The target is bacterial SsrA-binding protein.

Target sequence: MSSLAENKKAHFDYEILEIFEAGLVLEGHEVKSIKSGKSSIQGAYAIIRGNEAYVLGMHVPPYQTANTPHNYDPDRTRKLLLTKKEISYLTGKTAEKGLTLVPLQVYTKHGLCKLSLGLGKGKKTTDKRQTIKARESKRSVDRTLKGNIPE

Starting nanobody, numbered sequentially along the chain: EVQLVESGGGLVQAGDSLRLSCTASGRILAYASTAWFRQAPGKEREFVSVINRSDGSADYADSVRGRFSISADSAKNTVYLQMNSLKPEDTAVYYCAVSQLFLDAATVQRSKFEHWGQGTQVTVSS

Modelled complex:
């Protein structure tokens, strides 16, 4: 297991109530980029839509420009892998105002890239930030769900 | 807001076994991993073993691998350290601690653990 990125600022913005481990659906060049330690989860969010989980705002730079697909978006929305029980639970929790799924750690486990998620409650001063972030996340997901998610 | 209480320490002979317990109370779901550390007199606190709550995966310091086993009982909010084939070199105060990160032996550091128990003494005589 290697810890490849951490979101240390999340603990200043949120009171973390529960922690979950999620898989990441990645292309091969993205796995190599993440394992080189250059990914970022600062400012990223996770959401539940259509009985599936996604991370928004995760940055995965090109591993090698020559070997990266021509239309690669380093900030594309990425699908997360959670159990059906976890999806059901988090669907209810993320529908509550004031609760956000925030990525905490990118790491490897048995060669696979994983993302830990914190179910966080915003602190008083960050209530405005949560509202703004949720609005921006909804717009990004709506665009992604309407046409940009590979099947 | 999480509290950890170790128990099960004592005085034993070389070759004996002991099982330590670390019982957690409070908001335990806010933490991803539990670890055991130990500190012998005059030495720095060192890593012993870690278990991750997500899947029960465990890892060990090389000095205890094959002799010690870490496990968890989520219903009792308790993490155990089964210590077999004890040696005088295992004499130490044993501490449990929790982290918000998923960790293994290669990534564990004392600074990554937010809360610590009071410790339990293990003494192994020749």
């Amino acid at each position: 297991m290697s810890s490849l990125a951490e979101n240390k600022k999340a603990h200043f913005d949120y009171e973390i109530l529960e922690i979950f481990e999620a898989g990441l659906v990645l292309e091969g060049h993205e796995v190599k980029s993440i394992k080189s330690g250059k990914s970022s989860i600062q400012g990223a969010y996770a959401i539940i839509r259509g009985n599936e989980a996604y991370v928004l705002g995760m940055h995965v730079p090109p591993y090698q420009t020559a070997n990266t697909p021509h239309n690669y978006d380093p900030d594309r929305t990425r699908k997360l892998l959670l159990t059906k029980k976890e999806i059901s639970y988090l669907t209810g929790k993320t529908a509550e105002k004031g609760l956000t799924l925030v990525p905490l750690q990118v790491y490897t486990k048995h060669g696979l890239c994983k993302l830990s998620l914190g179910l966080g409650k915003g602190k008083k001063t960050t209530d405005k930030r949560q509202t703004i972030k949720a609005r921006e996340s909804k717009r990004s997901v709506d665009r992604t769900l309407k046409g940009n998610i590979p099947e | 807001e999480v509290q950890l209480v170790e128990s099960g320490g004592g005085l034993v002979q070389a070759g004996d076994s002991l099982r330590l317990s670390c019982t957690a109370s409070g908001r335990i779901l806010a933490y991803a991993s539990t670890a055991w550390f130990r500190q012998a007199p005059g030495k720095e606190r060192e890593f012993v073993s870690v278990i991750n709550r997500s899947d029960g995966s465990a890892d060990y310091a090389d000095s205890v691998r094959g002799r010690f086993s870490i496990s968890a009982d989520s219903a009792k909010n308790t993490v155990y350290l089964q210590m077999n084939s004890l040696k005088p070199e295992d004499t130490a105060v044993y501490y449990c601690a929790v982290s918000q990160l998923f960790l293994d032996a290669a990534t564990v550091q004392r600074s990554k653990f937010e809360h610590w128990g009071q410790g339990t003494q293990v003494t192994v005589s020749s």

Every structure and binding outcome here comes from prediction, and nothing has been measured.

The first candidate changes the nanobody's Ser54 to Asp and Lys112 to Asn. Ser54, in CDR2, rests against target Glu21 and hydrogen-bonds to target Lys109, while Lys112, in CDR3, only grazes target Glu6. In silico, this candidate underperforms the starting design by a wide margin. Asp54 forms a salt bridge with Lys109 but also puts a negative charge beside Glu21, and repulsion may outweigh that gain. Asn112 finds no lasting partner, and the nanobody's Leu101 and Phe102 each lose a contact.

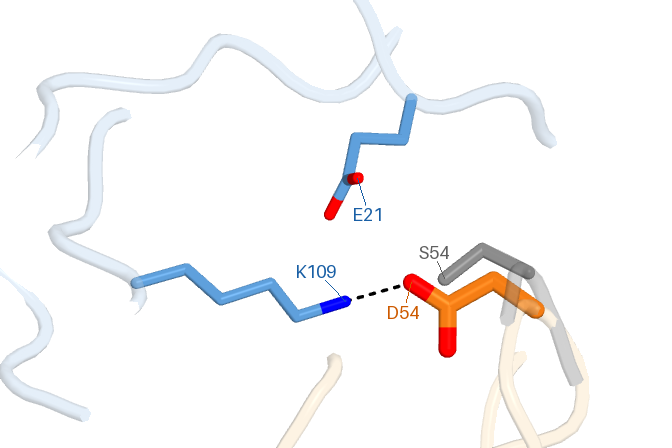
Ser54 to Asp near target Glu21 and Lys109, with the old side chain gray, the new one orange and target residues blue. Here and below, any dashes link polar atoms that lie close in one sampled model; the discussion ignores those that don't recur across predictions.

Again from the starting design, Leu29 goes to Asp and Asp55 to Pro. Leu29, in CDR1, lies against target Glu18 and shares a backbone hydrogen bond with target Ile19. Asp55, in CDR2, pairs with target Lys109, though it sits near the like charge of target Glu21. The result underperforms heavily in silico. Asp29 keeps the backbone bond but loses the packing, and Pro55 cannot replace the salt bridge. Either loss could be responsible.

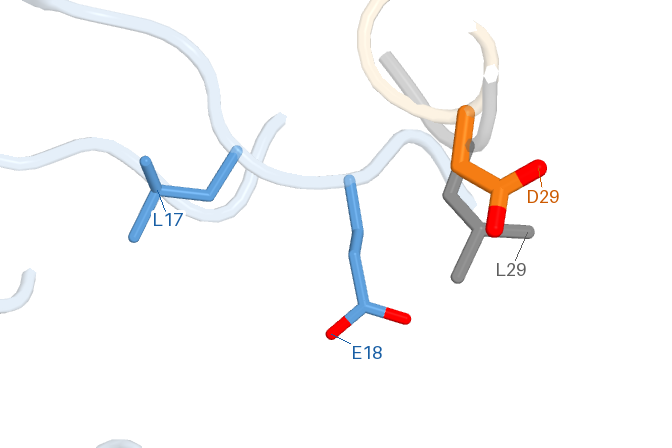
Leu29 to Asp, beside target Leu17 and Glu18.

The next candidate changes Arg53 to Phe and Ser54 to His. Arg53 hydrogen-bonds to the backbone of target Ile19, and Ser54 touches target Glu21 and Lys109. This pair outperforms the starting design in silico and becomes the best design so far. His54 lies against target Phe20 and Glu21, whereas Phe53 has no stable contact. In CDR1, Arg27 trades its salt bridge with target Glu15 for a bond to the backbone of target Leu17, and Leu29 lets go. A ring at position 54 plausibly covers this strand better than serine, although the changes are not tested separately.

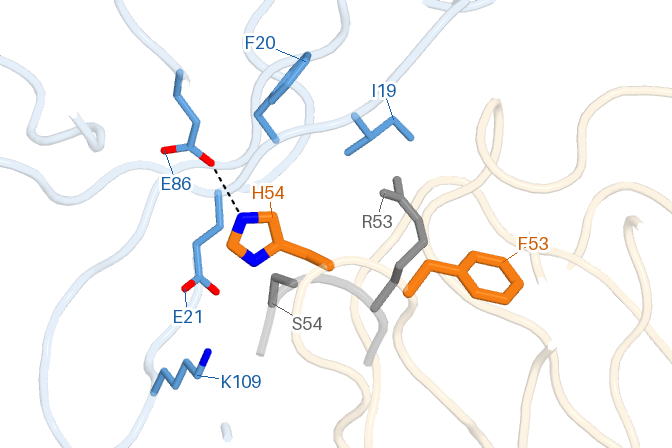
Arg53 to Phe and Ser54 to His, with target Ile19, Phe20, Glu21, Glu86 and Lys109.

With Phe53 and His54 carried forward, Tyr31 goes to Gly and Gln100 to Leu. Tyr31, in CDR1, brushes target Ile19, and Gln100, in CDR3, leans on target Ile16. The candidate underperforms the best design so far in silico. Leu100 reaches target His11 as well as Ile16, but the nanobody's Ala32 loses its packing against Ile19. Glycine may loosen CDR1, or leucine may suit this partly polar spot less well than glutamine.

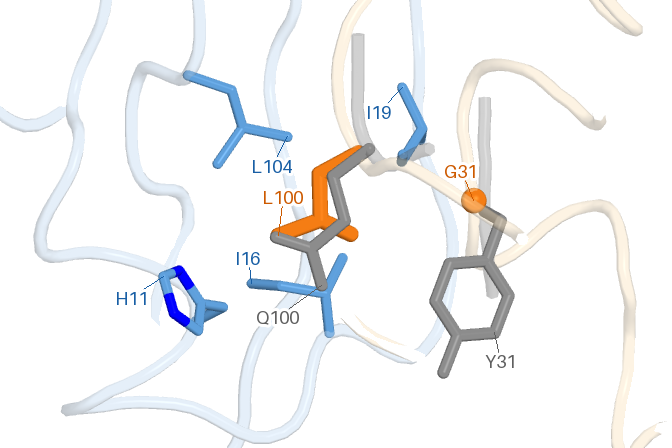
Gln100 to Leu and Tyr31 to Gly, with target His11, Ile16, Ile19 and Leu104.

Two CDR3 changes follow, Asp104 to Phe and Ala106 to Arg. Asp104 rests on target Met1 and hydrogen-bonds to its backbone, while Ala106 just skims that residue. In silico the candidate underperforms severely, and no reliable binding arrangement emerges. Phenylalanine cannot make the side-chain hydrogen bond, and arginine may crowd the target's N-terminus, but there are no contacts to test either idea.

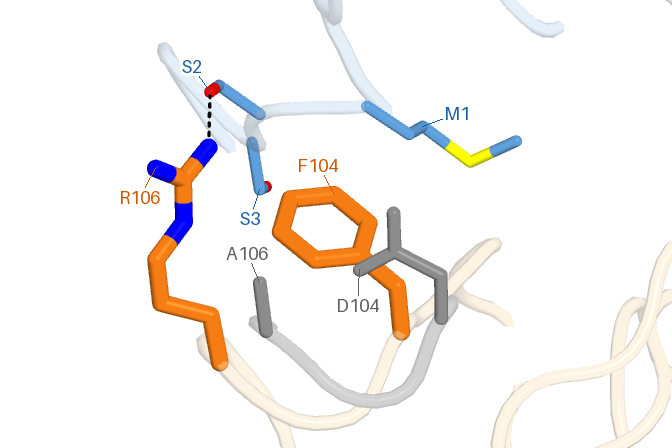
Asp104 to Phe and Ala106 to Arg, near target Met1, Ser2 and Ser3.

Next, Gln100 goes to Lys and Thr107 to Phe. Gln100 contacts target Ile16, and Thr107, also in CDR3, sits against target Met1 and Ser2. This combination greatly underperforms in silico. Lys100 spreads across target His11, Ile16 and Ile19, and Phe107 keeps only Ser2. The wider reach at position 100 may come at a cost, since it brings a charge near hydrophobic side chains.

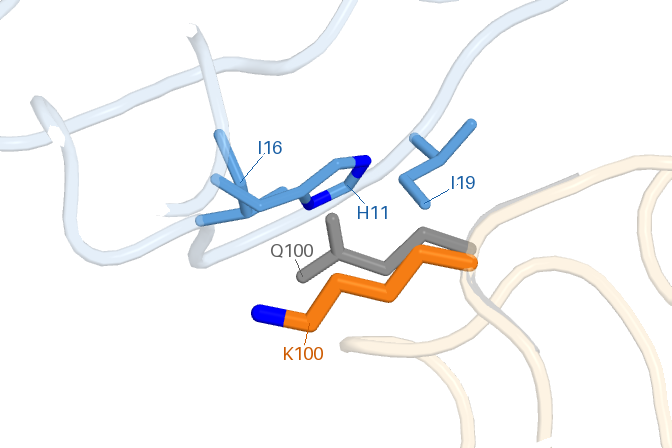
Gln100 to Lys, among target His11, Ile16 and Ile19.

Another candidate changes Leu103 to Asp and Thr107 to Gln. Leu103, in CDR3, has only a glancing contact with target Met1, while Thr107 meets both Met1 and Ser2. It underperforms in silico by a long way, and its placement on the target is uncertain. Leucine might support the loop's shape despite touching so little, or the compact threonine might be hard to replace.

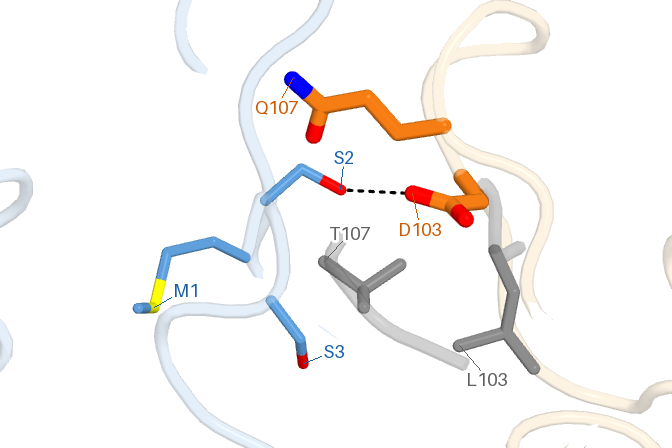
Leu103 to Asp and Thr107 to Gln, beside target Met1, Ser2 and Ser3.

His54 now goes to Ser and Gln100 to Arg. The histidine covers target Phe20 and Glu21, and the glutamine lies on target Ile16. Against the best design so far, the pair underperforms sharply in silico. Ser54 hardly reaches Glu21, and Arg100 leaves Ile16 to pack against and hydrogen-bond with target His11. That bond apparently cannot make up for the lost packing or the added charge.

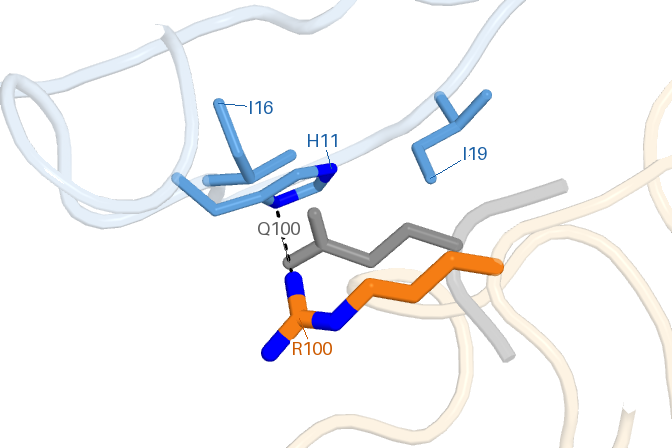
Gln100 to Arg, with target His11, Ile16 and Ile19.

The following candidate changes Phe102 to Trp and Leu103 to Ser. Phe102, in CDR3, nestles among target Ile19, Tyr107 and Ser116, with its backbone hydrogen-bonded to target Gln105. Leu103 grazes target Met1. The candidate underperforms drastically in silico and yields no trustworthy complex. Tryptophan may be too large for a site that fits phenylalanine, though Ser103 could also unsettle the loop.

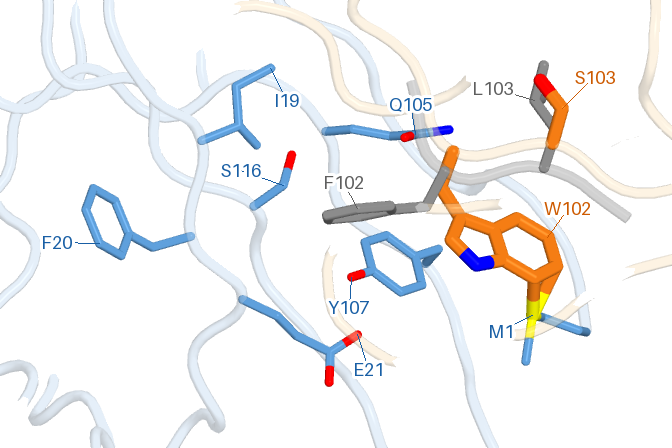
Phe102 to Trp and Leu103 to Ser, with target Met1, Ile19, Gln105, Tyr107 and Ser116 among the surrounding residues.

Then His54 goes to Tyr and Ala106 to Thr. His54 lies over target Phe20 and Glu21, and Ala106 is at the fringe of target Met1. In silico this candidate outperforms the best design so far and takes its place. Tyr54 keeps both contacts, hydrogen-bonds to the backbone of Glu21, and reaches target Glu86 in a helix, where it both packs and hydrogen-bonds. Thr106 adds a bond to the backbone of Met1. Both changes supply a hydroxyl that seems to find a partner, so either or both may explain the gain.

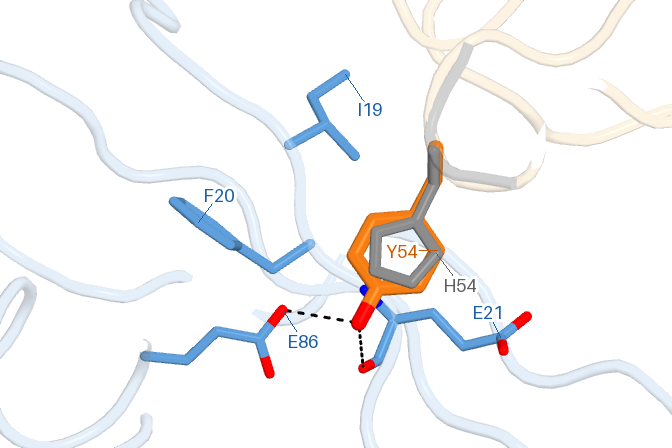
His54 to Tyr, with target Ile19, Phe20, Glu21 and Glu86.

On this design, now carrying Phe53, Tyr54 and Thr106, Tyr54 goes to Trp and Phe102 to Leu. Tyr54 spans target Phe20, Glu21 and Glu86, while Phe102 sits among target Ile19, Tyr107 and Ser116. The candidate underperforms by a large margin in silico, with no dependable docking. Tryptophan lacks tyrosine's hydroxyl and leucine lacks phenylalanine's flat ring, so two anchors may be weakened at once.

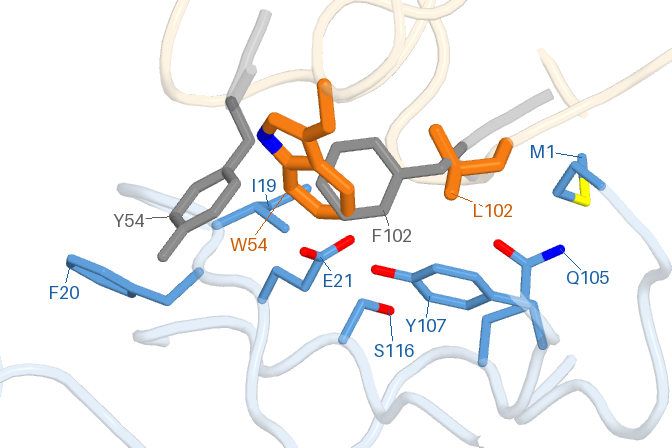
Tyr54 to Trp and Phe102 to Leu, with target Ile19, Phe20, Glu21, Tyr107 and Ser116 among the residues shown.

Next come Tyr54 to Asp and Gln100 to Pro. Tyr54 hydrogen-bonds to target Glu21 and Glu86, and in this design Gln100 touches both target His11 and Ile16. Together the changes underperform steeply in silico. As in the first candidate, Asp54 pairs with target Lys109 while sitting near the negative Glu21, which again suggests a poor trade. Pro100 keeps only His11 and may distort CDR3, where Thr106 loses its bond to target Met1.

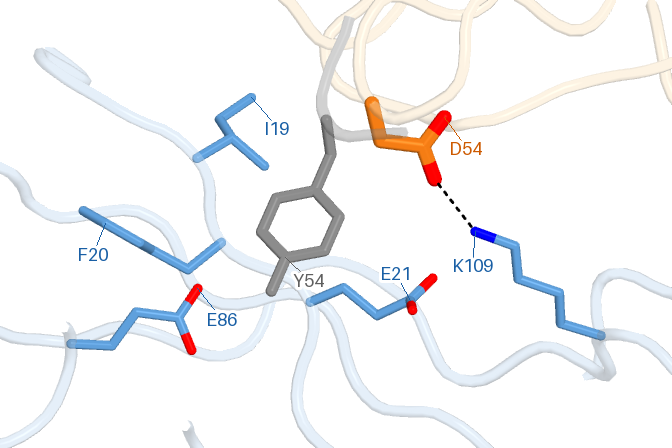
Tyr54 to Asp, with target Ile19, Phe20, Glu21, Glu86 and Lys109.

A further candidate changes Tyr31 to Phe and Phe102 to Asp. Tyr31 lightly touches target Ile19, while Phe102 packs against Ile19 and target Tyr107 and Ser116. In silico it underperforms markedly, and the prediction settles on no convincing complex. Putting a small charged group in a largely hydrophobic site is the likelier cause, as the other change removes only a hydroxyl.

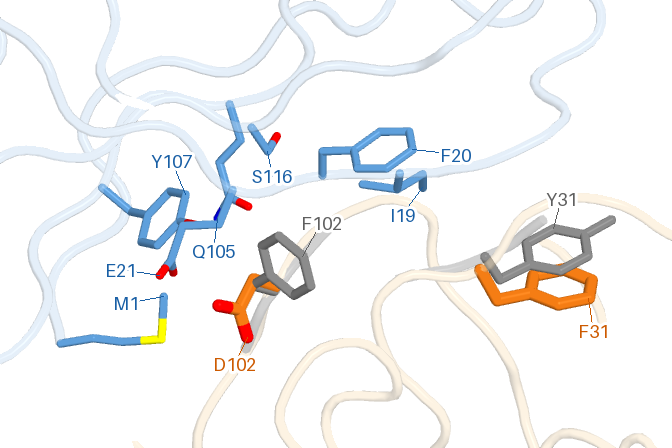
Phe102 to Asp and Tyr31 to Phe, overlaid on the earlier design's pose, near target Ile19, Gln105, Tyr107 and Ser116.

Tyr54 then goes to Ser and Gln100 to Arg. The tyrosine contacts target Phe20, Glu21 and Glu86, and the glutamine contacts target His11 and Ile16. This candidate strongly underperforms in silico. Ser54 retains only packing against Glu21, while Arg100 bonds to His11 and swaps Ile16 for target Ile19. Losing the ring probably matters, but serine has now been introduced twice alongside arginine, so their effects remain entangled.

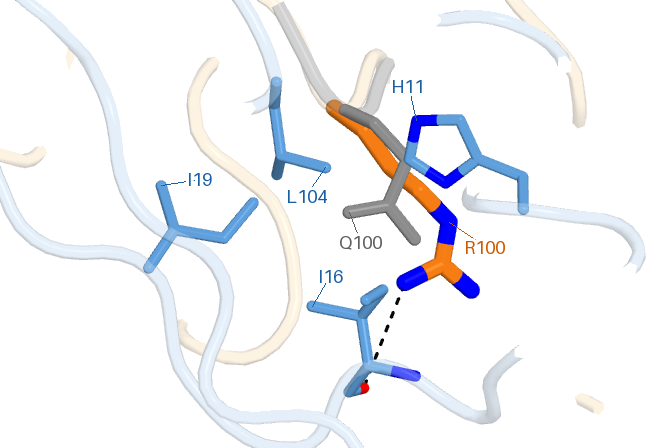
Gln100 to Arg, with target His11, Ile16, Ile19 and Leu104.

Within CDR3, Leu103 goes to Met and Asp104 to Phe. Leu103 skims target Met1, and Asp104 holds it through packing and a hydrogen bond to its backbone. Relative to the best design so far, the candidate underperforms greatly in silico. Met103 has no persistent contact, Phe104 turns to target Tyr107, and the nanobody's Thr107 also loses Met1. As with the earlier Phe104 candidate, a weaker predicted hold on the target's N-terminus is a plausible reason.

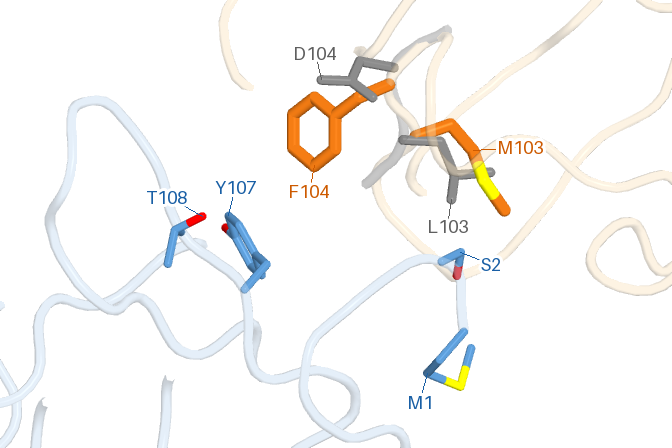
Asp104 to Phe and Leu103 to Met, with target Met1, Ser2, Tyr107 and Thr108.

Another candidate changes Gln100 to Leu and Leu103 to Tyr. Gln100 rests on target His11 and Ile16, and Leu103 brushes target Met1. It underperforms in silico, though less severely than most. Both new side chains make the same contacts as the old ones, so the contacts do not explain the drop.

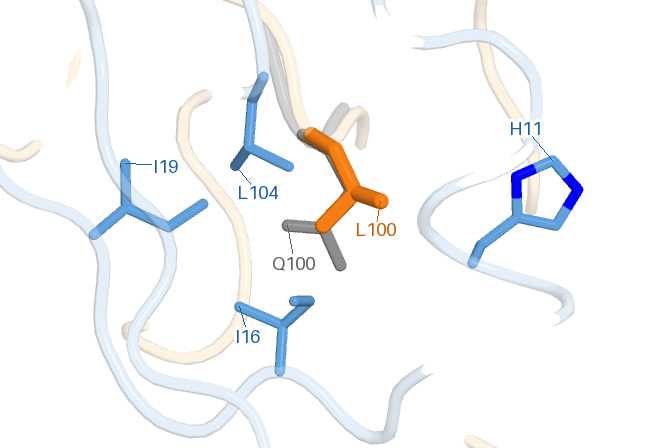
Gln100 to Leu, with target His11, Ile16, Ile19 and Leu104.

The best design overall carries Arg53 to Phe, Ser54 to Tyr and Ala106 to Thr. It far outperforms the starting nanobody in silico, and its interface is predicted with confidence.

Final sequence: EVQLVESGGGLVQAGDSLRLSCTASGRILAYASTAWFRQAPGKEREFVSVINFYDGSADYADSVRGRFSISADSAKNTVYLQMNSLKPEDTAVYYCAVSQLFLDATTVQRSKFEHWGQGTQVTVSS

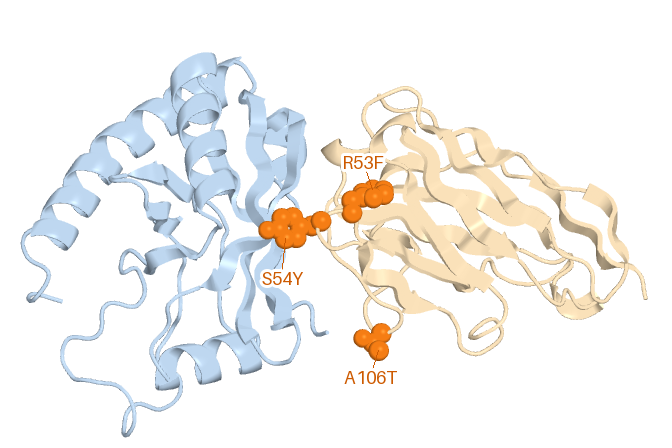
The whole final complex, with the target pale blue, the nanobody pale orange and side chains that differ from the start as orange spheres.

The predictions favor a binder that covers the target's strands with two aromatic side chains. At nanobody position 54 they favor tyrosine, whose ring lies over target Phe20 and Glu21 and whose hydroxyl can reach target Glu86. At position 102 they favor phenylalanine, set among target Ile19, Tyr107 and Ser116. Around these anchors, the nanobody's neutral Gln100 meets target His11 and Ile16, and its Leu101 meets target Glu6 and Gln105. Its small polar Asp104, Thr106 and Thr107 hold the target's N-terminus. Further support comes from Asp55 and Lys112, which form salt bridges with target Lys109 and Glu6.

The predictions disfavor designs with an acid at position 54, a positive charge or proline at 100, a replacement for Phe102 or Leu103, or a bulky ring at 104 or 107. Because every candidate combines two changes, these preferences are inferences from patterns across candidates.